# Substitutions in a minibinder against a Campylobacterales guanylate kinase-like domain-containing protein

The target was a guanylate kinase-like domain-containing protein from Campylobacterales.

Target sequence: MDTKIVLIIGPSGAGKDTLIKEAKKEFKEKINFVKRYITRESDVNESNYYIDEYAFEILRHNSYFASSWNAHGNFYGIPKRFIKNGINLISISRGRIKDFENLYDKVYTINITLPKEILKQRLLKRGRENKEDIEKRVQREYEKIEAKNLIEFDNLASIEDSKKNFISLLKRIENE

Starting binder sequence: MKEELEKLRREVWNELAKLLSEYDGSMSDEEQDEIDDLIIRITSAKDIEGLREIRKALKRLKRKVERQ

In silico complex, binder last:
């Protein structure tokens, strides 16, 4: 059985979690929705397991992760053992695409985005960052992405149309 | 005491780290599933007795791996 890797990237606020939740309902066991280890206890959910930083470093030093990164002072790791034969959907930092392309033959990267200005408006409404920091973050998130099989997914349509479009995309990948 | 709990947690982590370092690539799928379970259990343990039970489980796993 072949292993397919479907990487989900894209800026915070682009609606990735909503699309992934819908895919979980549609595909259930047909797609392996890979869990992550994280070092931020407040971010624990169905998709993430918490571990402390000491544990994280032990696992990283022993090559337990297929990929690991730091974001906003917290570490994230994708255990190699959580990846199975068949289709694996994995949410990662955009900087870690090559970790998977170096390990697996069939890697697809879906970049879930919104138009820049809409994303800026969503981040401003959150009120967590000032205007200058939001501008810097958005600039970074819209830099060119280097990936072997890059798929741009604009999440601007209605929520119902976006869900349908995302499901159709995953079905297309499943059949390739 | 919190100090004693965290000291034992660190010790159990170090014991797991040795097993991973010595036997990486030699473990069966079942043994690796036990590793995945132990990782979560060590992190979640709330008292000394819990960590002692985990340490016992880790020692049993080490003996299994050594017999292969």

All structures were computed models of binder and target, and all binding outcomes were predictions rather than measurements.

## R to Q at position 9 and D to Y at position 33

Binder R9 grazed target D52, and binder D33 formed a salt bridge with target R81. When both substitutions were introduced into the starting design, predicted binding was greatly weakened. No reliable complex emerged, possibly because each change removed a charge complementary to the target. The starting sequence remained the working design.

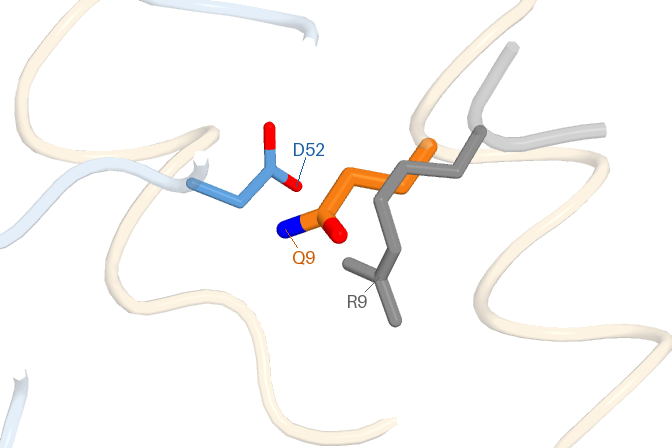
R to Q at position 9 near target D52, with the old side chain gray, the new one orange and target residues blue. Each close-up shows one of several predicted models, with close polar atoms joined by dashes; a bond that most other predictions lack is treated as absent in the text.

## W to Y at position 13 and Q to K at position 32

Binder W13 lay against target Y54, A55 and I58, and binder Q32 against target R81. These substitutions gave a predicted affinity that was roughly conserved, and were not kept. Y13 preserved the ring contacts and added a hydrogen bond to target D52, while K32 still met R81. Binder I39 lost target Y37 and Y64, which may have offset the gain.

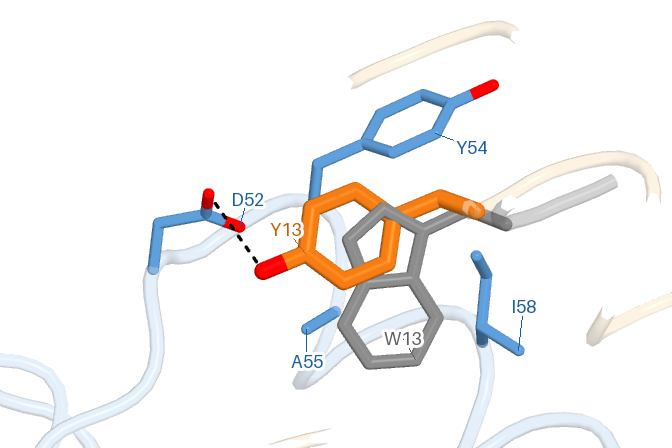
W to Y at position 13, with target D52, Y54, A55 and I58.

## W to Y at position 13 and D to L at position 29

Binder W13 contacted target Y54, A55 and I58, while binder D29 lightly brushed target R81. The pair was predicted to be affinity-reducing and was discarded. Y13 reached target D52 without a hydrogen bond, and L29 made no lasting contact. Removing an acid near R81 may have cost some electrostatic attraction.

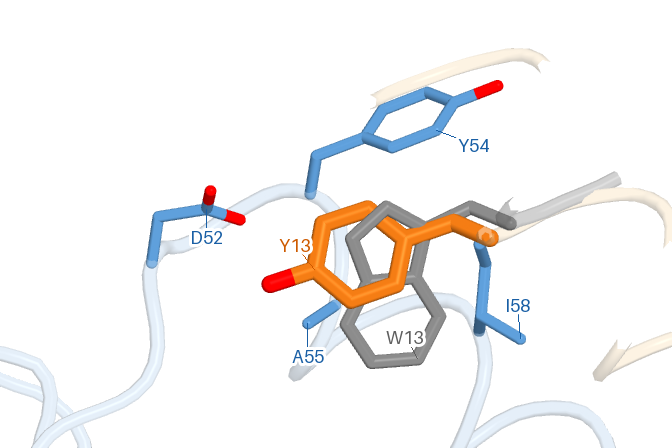
W to Y at position 13 beside target D52, Y54, A55 and I58.

## L to V at position 16 and E to D at position 30

Neither L16 nor E30 of the binder consistently touched the target. With both shortened, predicted affinity rose sharply, and this variant became the working design.

The new side chains also stayed clear of the target. Binder A17 took over from W13 against target I58, and binder S21 gained a backbone hydrogen bond with target N62. The effect was presumably indirect, perhaps through the seating of the binder's helices, and the contacts did not explain its size.

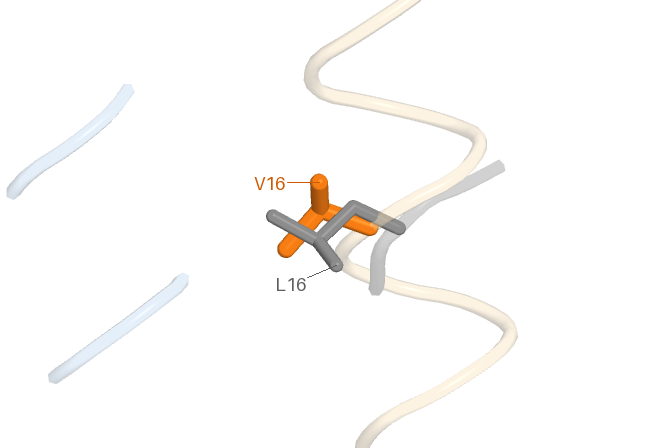
L to V at position 16, with no target residue near enough to be drawn.

## W to Y at position 13 and D to E at position 36

Binder W13 now touched target Y54 and A55. Binder D36 hydrogen-bonded to target Y64 and formed a salt bridge with R81. Once both were substituted, binding was expected to increase, and the variant became the working design.

The binder shifted on the target. Y13 hydrogen-bonded to target D52 and contacted Y54, A55 and I58. The longer E36 kept the salt bridge and Y64 contact but moved its hydrogen bond to target Y37. Binder D37 gained a salt bridge with R81, while the recent A17 and S21 contacts disappeared. Since Y13 had not helped in earlier pairings, E36 or the changed background probably contributed.

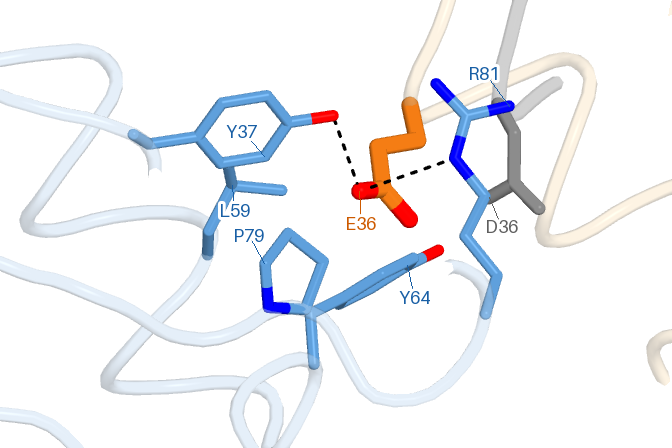
D to E at position 36, with target Y37, L59, Y64, P79 and R81.

## L to V at position 20 and D to E at position 33

Binder L20 rested against target N62 and Y64, and binder D33 against target R81. When the two substitutions were introduced, modeled binding was severely weakened, and the variant was dropped. V20 retained both partners and E33 formed a salt bridge with R81, although binder E36 lost its packing against target Y37. These contacts did not readily explain so large a decline.

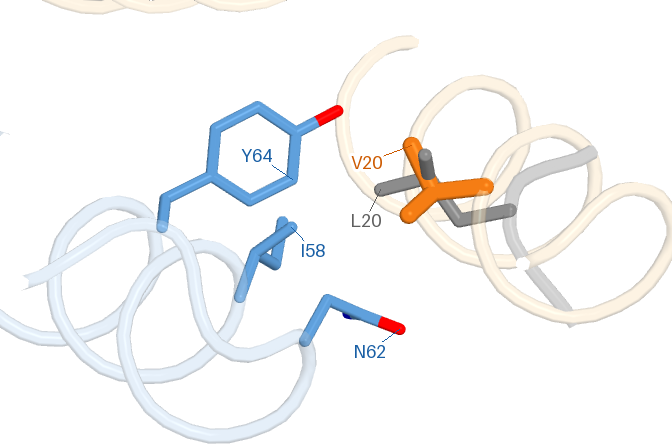
L to V at position 20, with target I58, N62 and Y64.

## R to A at position 9 and Y to D at position 13

Binder R9 marginally contacted target D52, while binder Y13 hydrogen-bonded to D52 and covered Y54, A55 and I58. The substitutions gave a badly compromised predicted affinity and were not retained. The binder could not be placed with confidence. Removing an aromatic ring and a positive charge, while adding an acid near target D52, plausibly traded packing for repulsion.

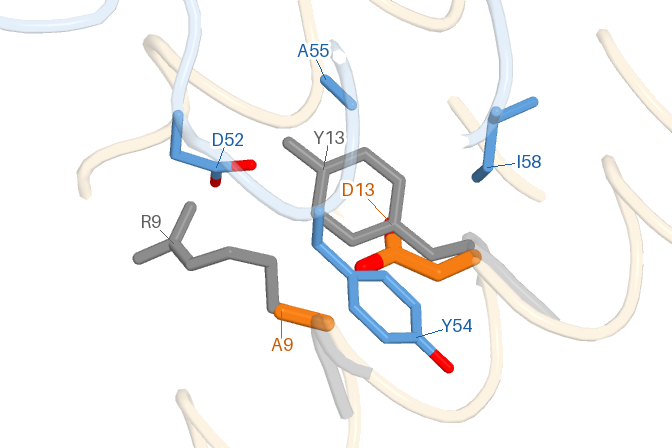
Y to D at position 13 and R to A at position 9, overlaid on the earlier design's pose, with target D52, Y54, A55 and I58.

## I to D at position 35 and T to I at position 43

Binder I35 skimmed target Y64. Binder T43 sat against target Y50, I51 and D52 and hydrogen-bonded to the D52 backbone. This pair was predicted to be strongly affinity-reducing and was set aside. No dependable binding mode was found. Isoleucine lacks the hydroxyl for that hydrogen bond, and D35 put a charge in a formerly hydrophobic position, so either could have been responsible.

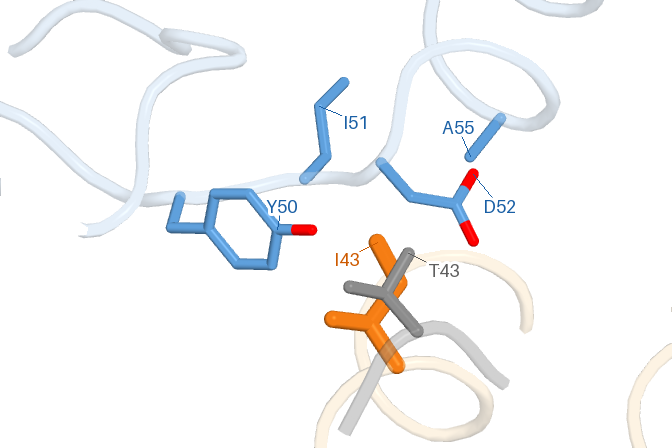
T to I at position 43, with target Y50, I51, D52 and A55.

## L to A at position 20 and D to Q at position 33

Binder L20 contacted target N62 and Y64, and binder D33 contacted target R81. With both replaced, predicted affinity fell steeply, so the working design stood. A20 lost Y64 and scarcely reached N62, Q33 met R81 without a complementary charge, and binder T43 lost its hydrogen bond. As with valine, a smaller residue at position 20 may have filled the site less well, but position 33 had changed both times.

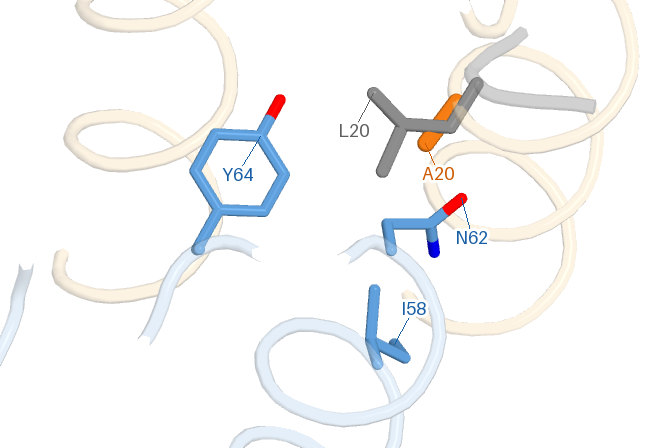
L to A at position 20, with target I58, N62 and Y64.

## R to A at position 10 and E to V at position 36

Binder R10 lay along target Y54. Binder E36 hydrogen-bonded to target Y37, touched Y64 and formed a salt bridge with R81. In this variant, binding was expected to decrease greatly, and neither substitution was kept. A10 lost touch with the target, and V36 made only nonpolar contacts with target L59 and Y64. Binder D33 regained a salt bridge with R81, apparently too little to compensate.

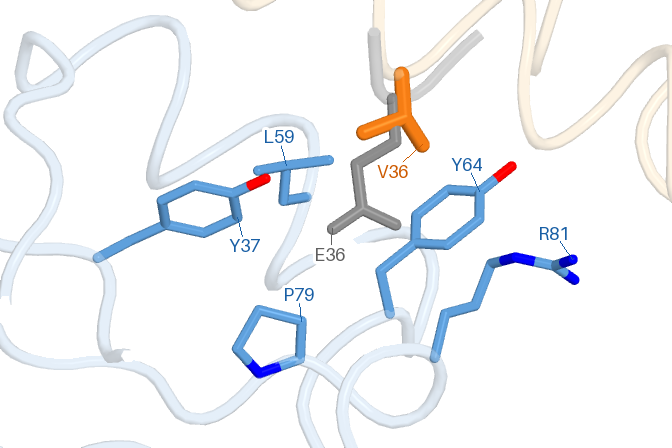
E to V at position 36, with target Y37, L59, Y64, P79 and R81.

## Q to I at position 32 and D to E at position 37

Binder Q32 touched target Y64, and binder D37 formed a salt bridge with target R81. When these substitutions were introduced, predicted binding was essentially unchanged, and the working design was retained. I32 kept the Y64 contact and added a backbone hydrogen bond, while E37 preserved the salt bridge. Position 32 thus seemed tolerant, and either acid appeared to serve at position 37.

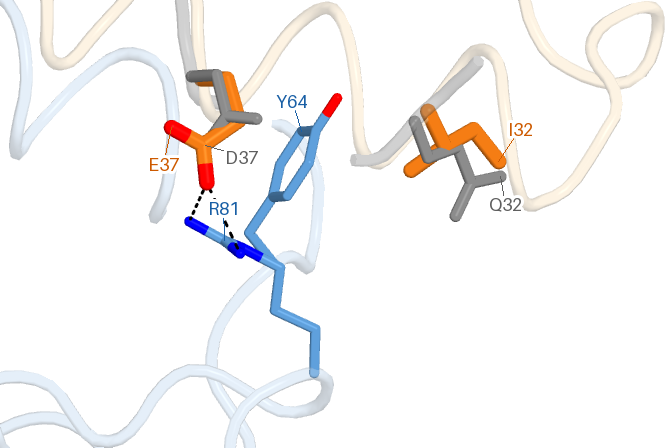
Q to I at position 32 and D to E at position 37, with target Y64 and R81.

## Y to I at position 13 and I to W at position 39

Binder Y13 spanned target D52, Y54, A55 and I58, and binder I39 nestled against target A55 and L59. The substitutions gave a heavily compromised predicted affinity and were rejected. Modeling yielded no credible arrangement of the two proteins. I13 lacked both ring and hydroxyl, and tryptophan may have been too bulky for position 39.

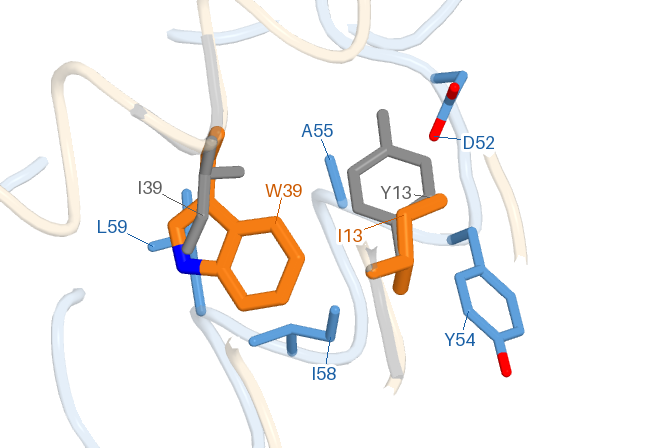
Y to I at position 13 and I to W at position 39, overlaid on the earlier design's pose, with target D52, Y54, A55, I58 and L59.

## R to V at position 10 and D to Q at position 33

Binder R10 contacted target Y54, and binder D33 contacted target R81. The combination was predicted to be strongly affinity-reducing and was not carried forward. The binder adopted a different pose, with V10 against target Y37 and Y49 and Q33 out of steady reach. Altering contacts on both helices may have destabilized the original orientation.

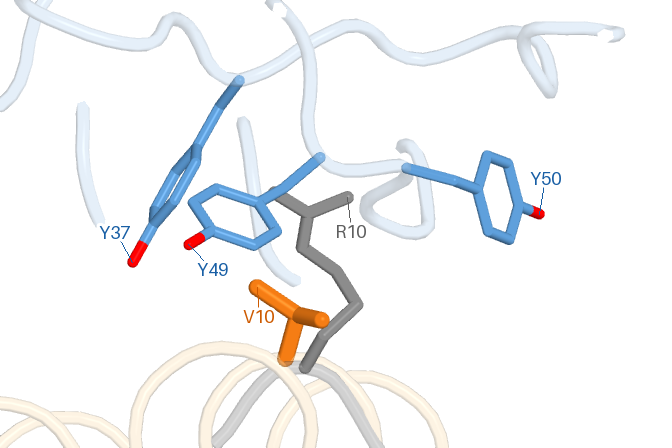
R to V at position 10, with the old binder overlaid on the new pose and target Y37, Y49 and Y50 drawn.

## D to Y at position 24 and E to I at position 36

Binder D24 made glancing contact with target N62, while binder E36 engaged target Y37, Y64 and R81. With both substitutions in place, predicted affinity fell markedly, and the variant was discarded. Y24 remained peripheral. I36, like valine before it, touched target L59 and Y64 but could form neither the hydrogen bond nor the salt bridge, the likeliest cause of the decline. Binder L20 and Q32 also lost Y64, and T43 lost its hydrogen bond.

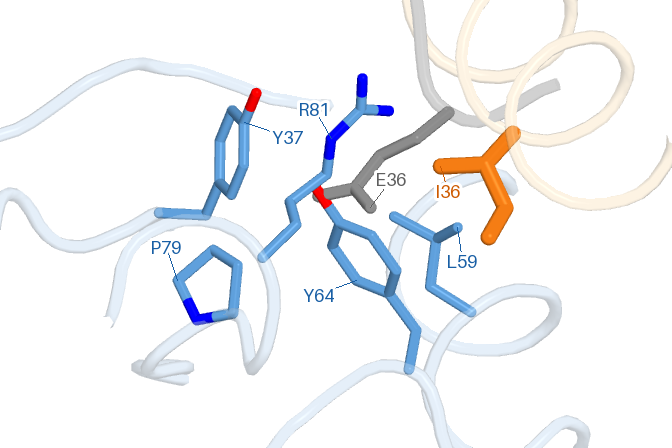
E to I at position 36, with target Y37, L59, Y64, P79 and R81.

## Q to K at position 32 and S to H at position 44

Binder Q32 lay against target Y64, whereas binder S44 had no persistent partner. For this variant, binding was expected to increase, and both substitutions entered the working design.

K32 kept Y64 and added a backbone hydrogen bond. H44 leaned against target Y50 and hydrogen-bonded to its backbone, and binder A17 regained target I58. Because I32 had made the same contacts as K32 without evident benefit, H44 was the likelier contributor, although it was never tested alone.

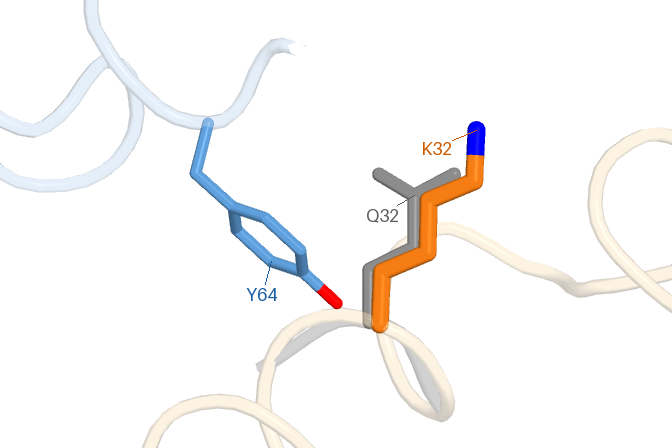
Q to K at position 32, with target Y64.

## The design with Y13, V16, D30, K32, E36 and H44

This last variant was the best overall, with a confidently modeled interface and far better predicted binding than the starting design.

Final binder sequence: MKEELEKLRREVYNEVAKLLSEYDGSMSDDEKDEIEDLIIRITHAKDIEGLREIRKALKRLKRKVERQ

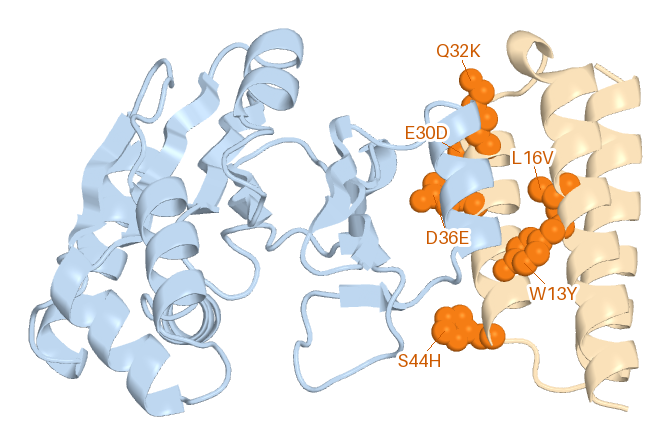
The whole final complex, with the target pale blue, the binder pale orange and side chains differing from the start as orange spheres.

Since substitutions always came in pairs, individual preferences remained inferences. On the binder's first helix, the predictions favored an aromatic residue at position 13 over target Y54, A55 and I58, with tyrosine also able to hydrogen-bond to D52. They also favored the long R10 against target Y54 and the hydrophobic L20 against N62 and Y64.

On the second helix, they favored acids at positions 33, 36 and 37 around target R81, particularly a glutamate at 36 that also reached Y37. Medium-sized aliphatic residues, I39 and I40, suited target A55, L59 and Y37, while T43 and H44 supplied hydrogen bonds to the target backbone at D52 and Y50. Position 32 accepted varied side chains, and the shorter V16 and D30 helped as a pair without touching the target.

The predictions argued against variants that removed the ring at binder position 13, shortened R10 or L20, replaced D33 even with glutamate, made position 36 hydrophobic, enlarged I39 to tryptophan or gave up the hydroxyl of T43.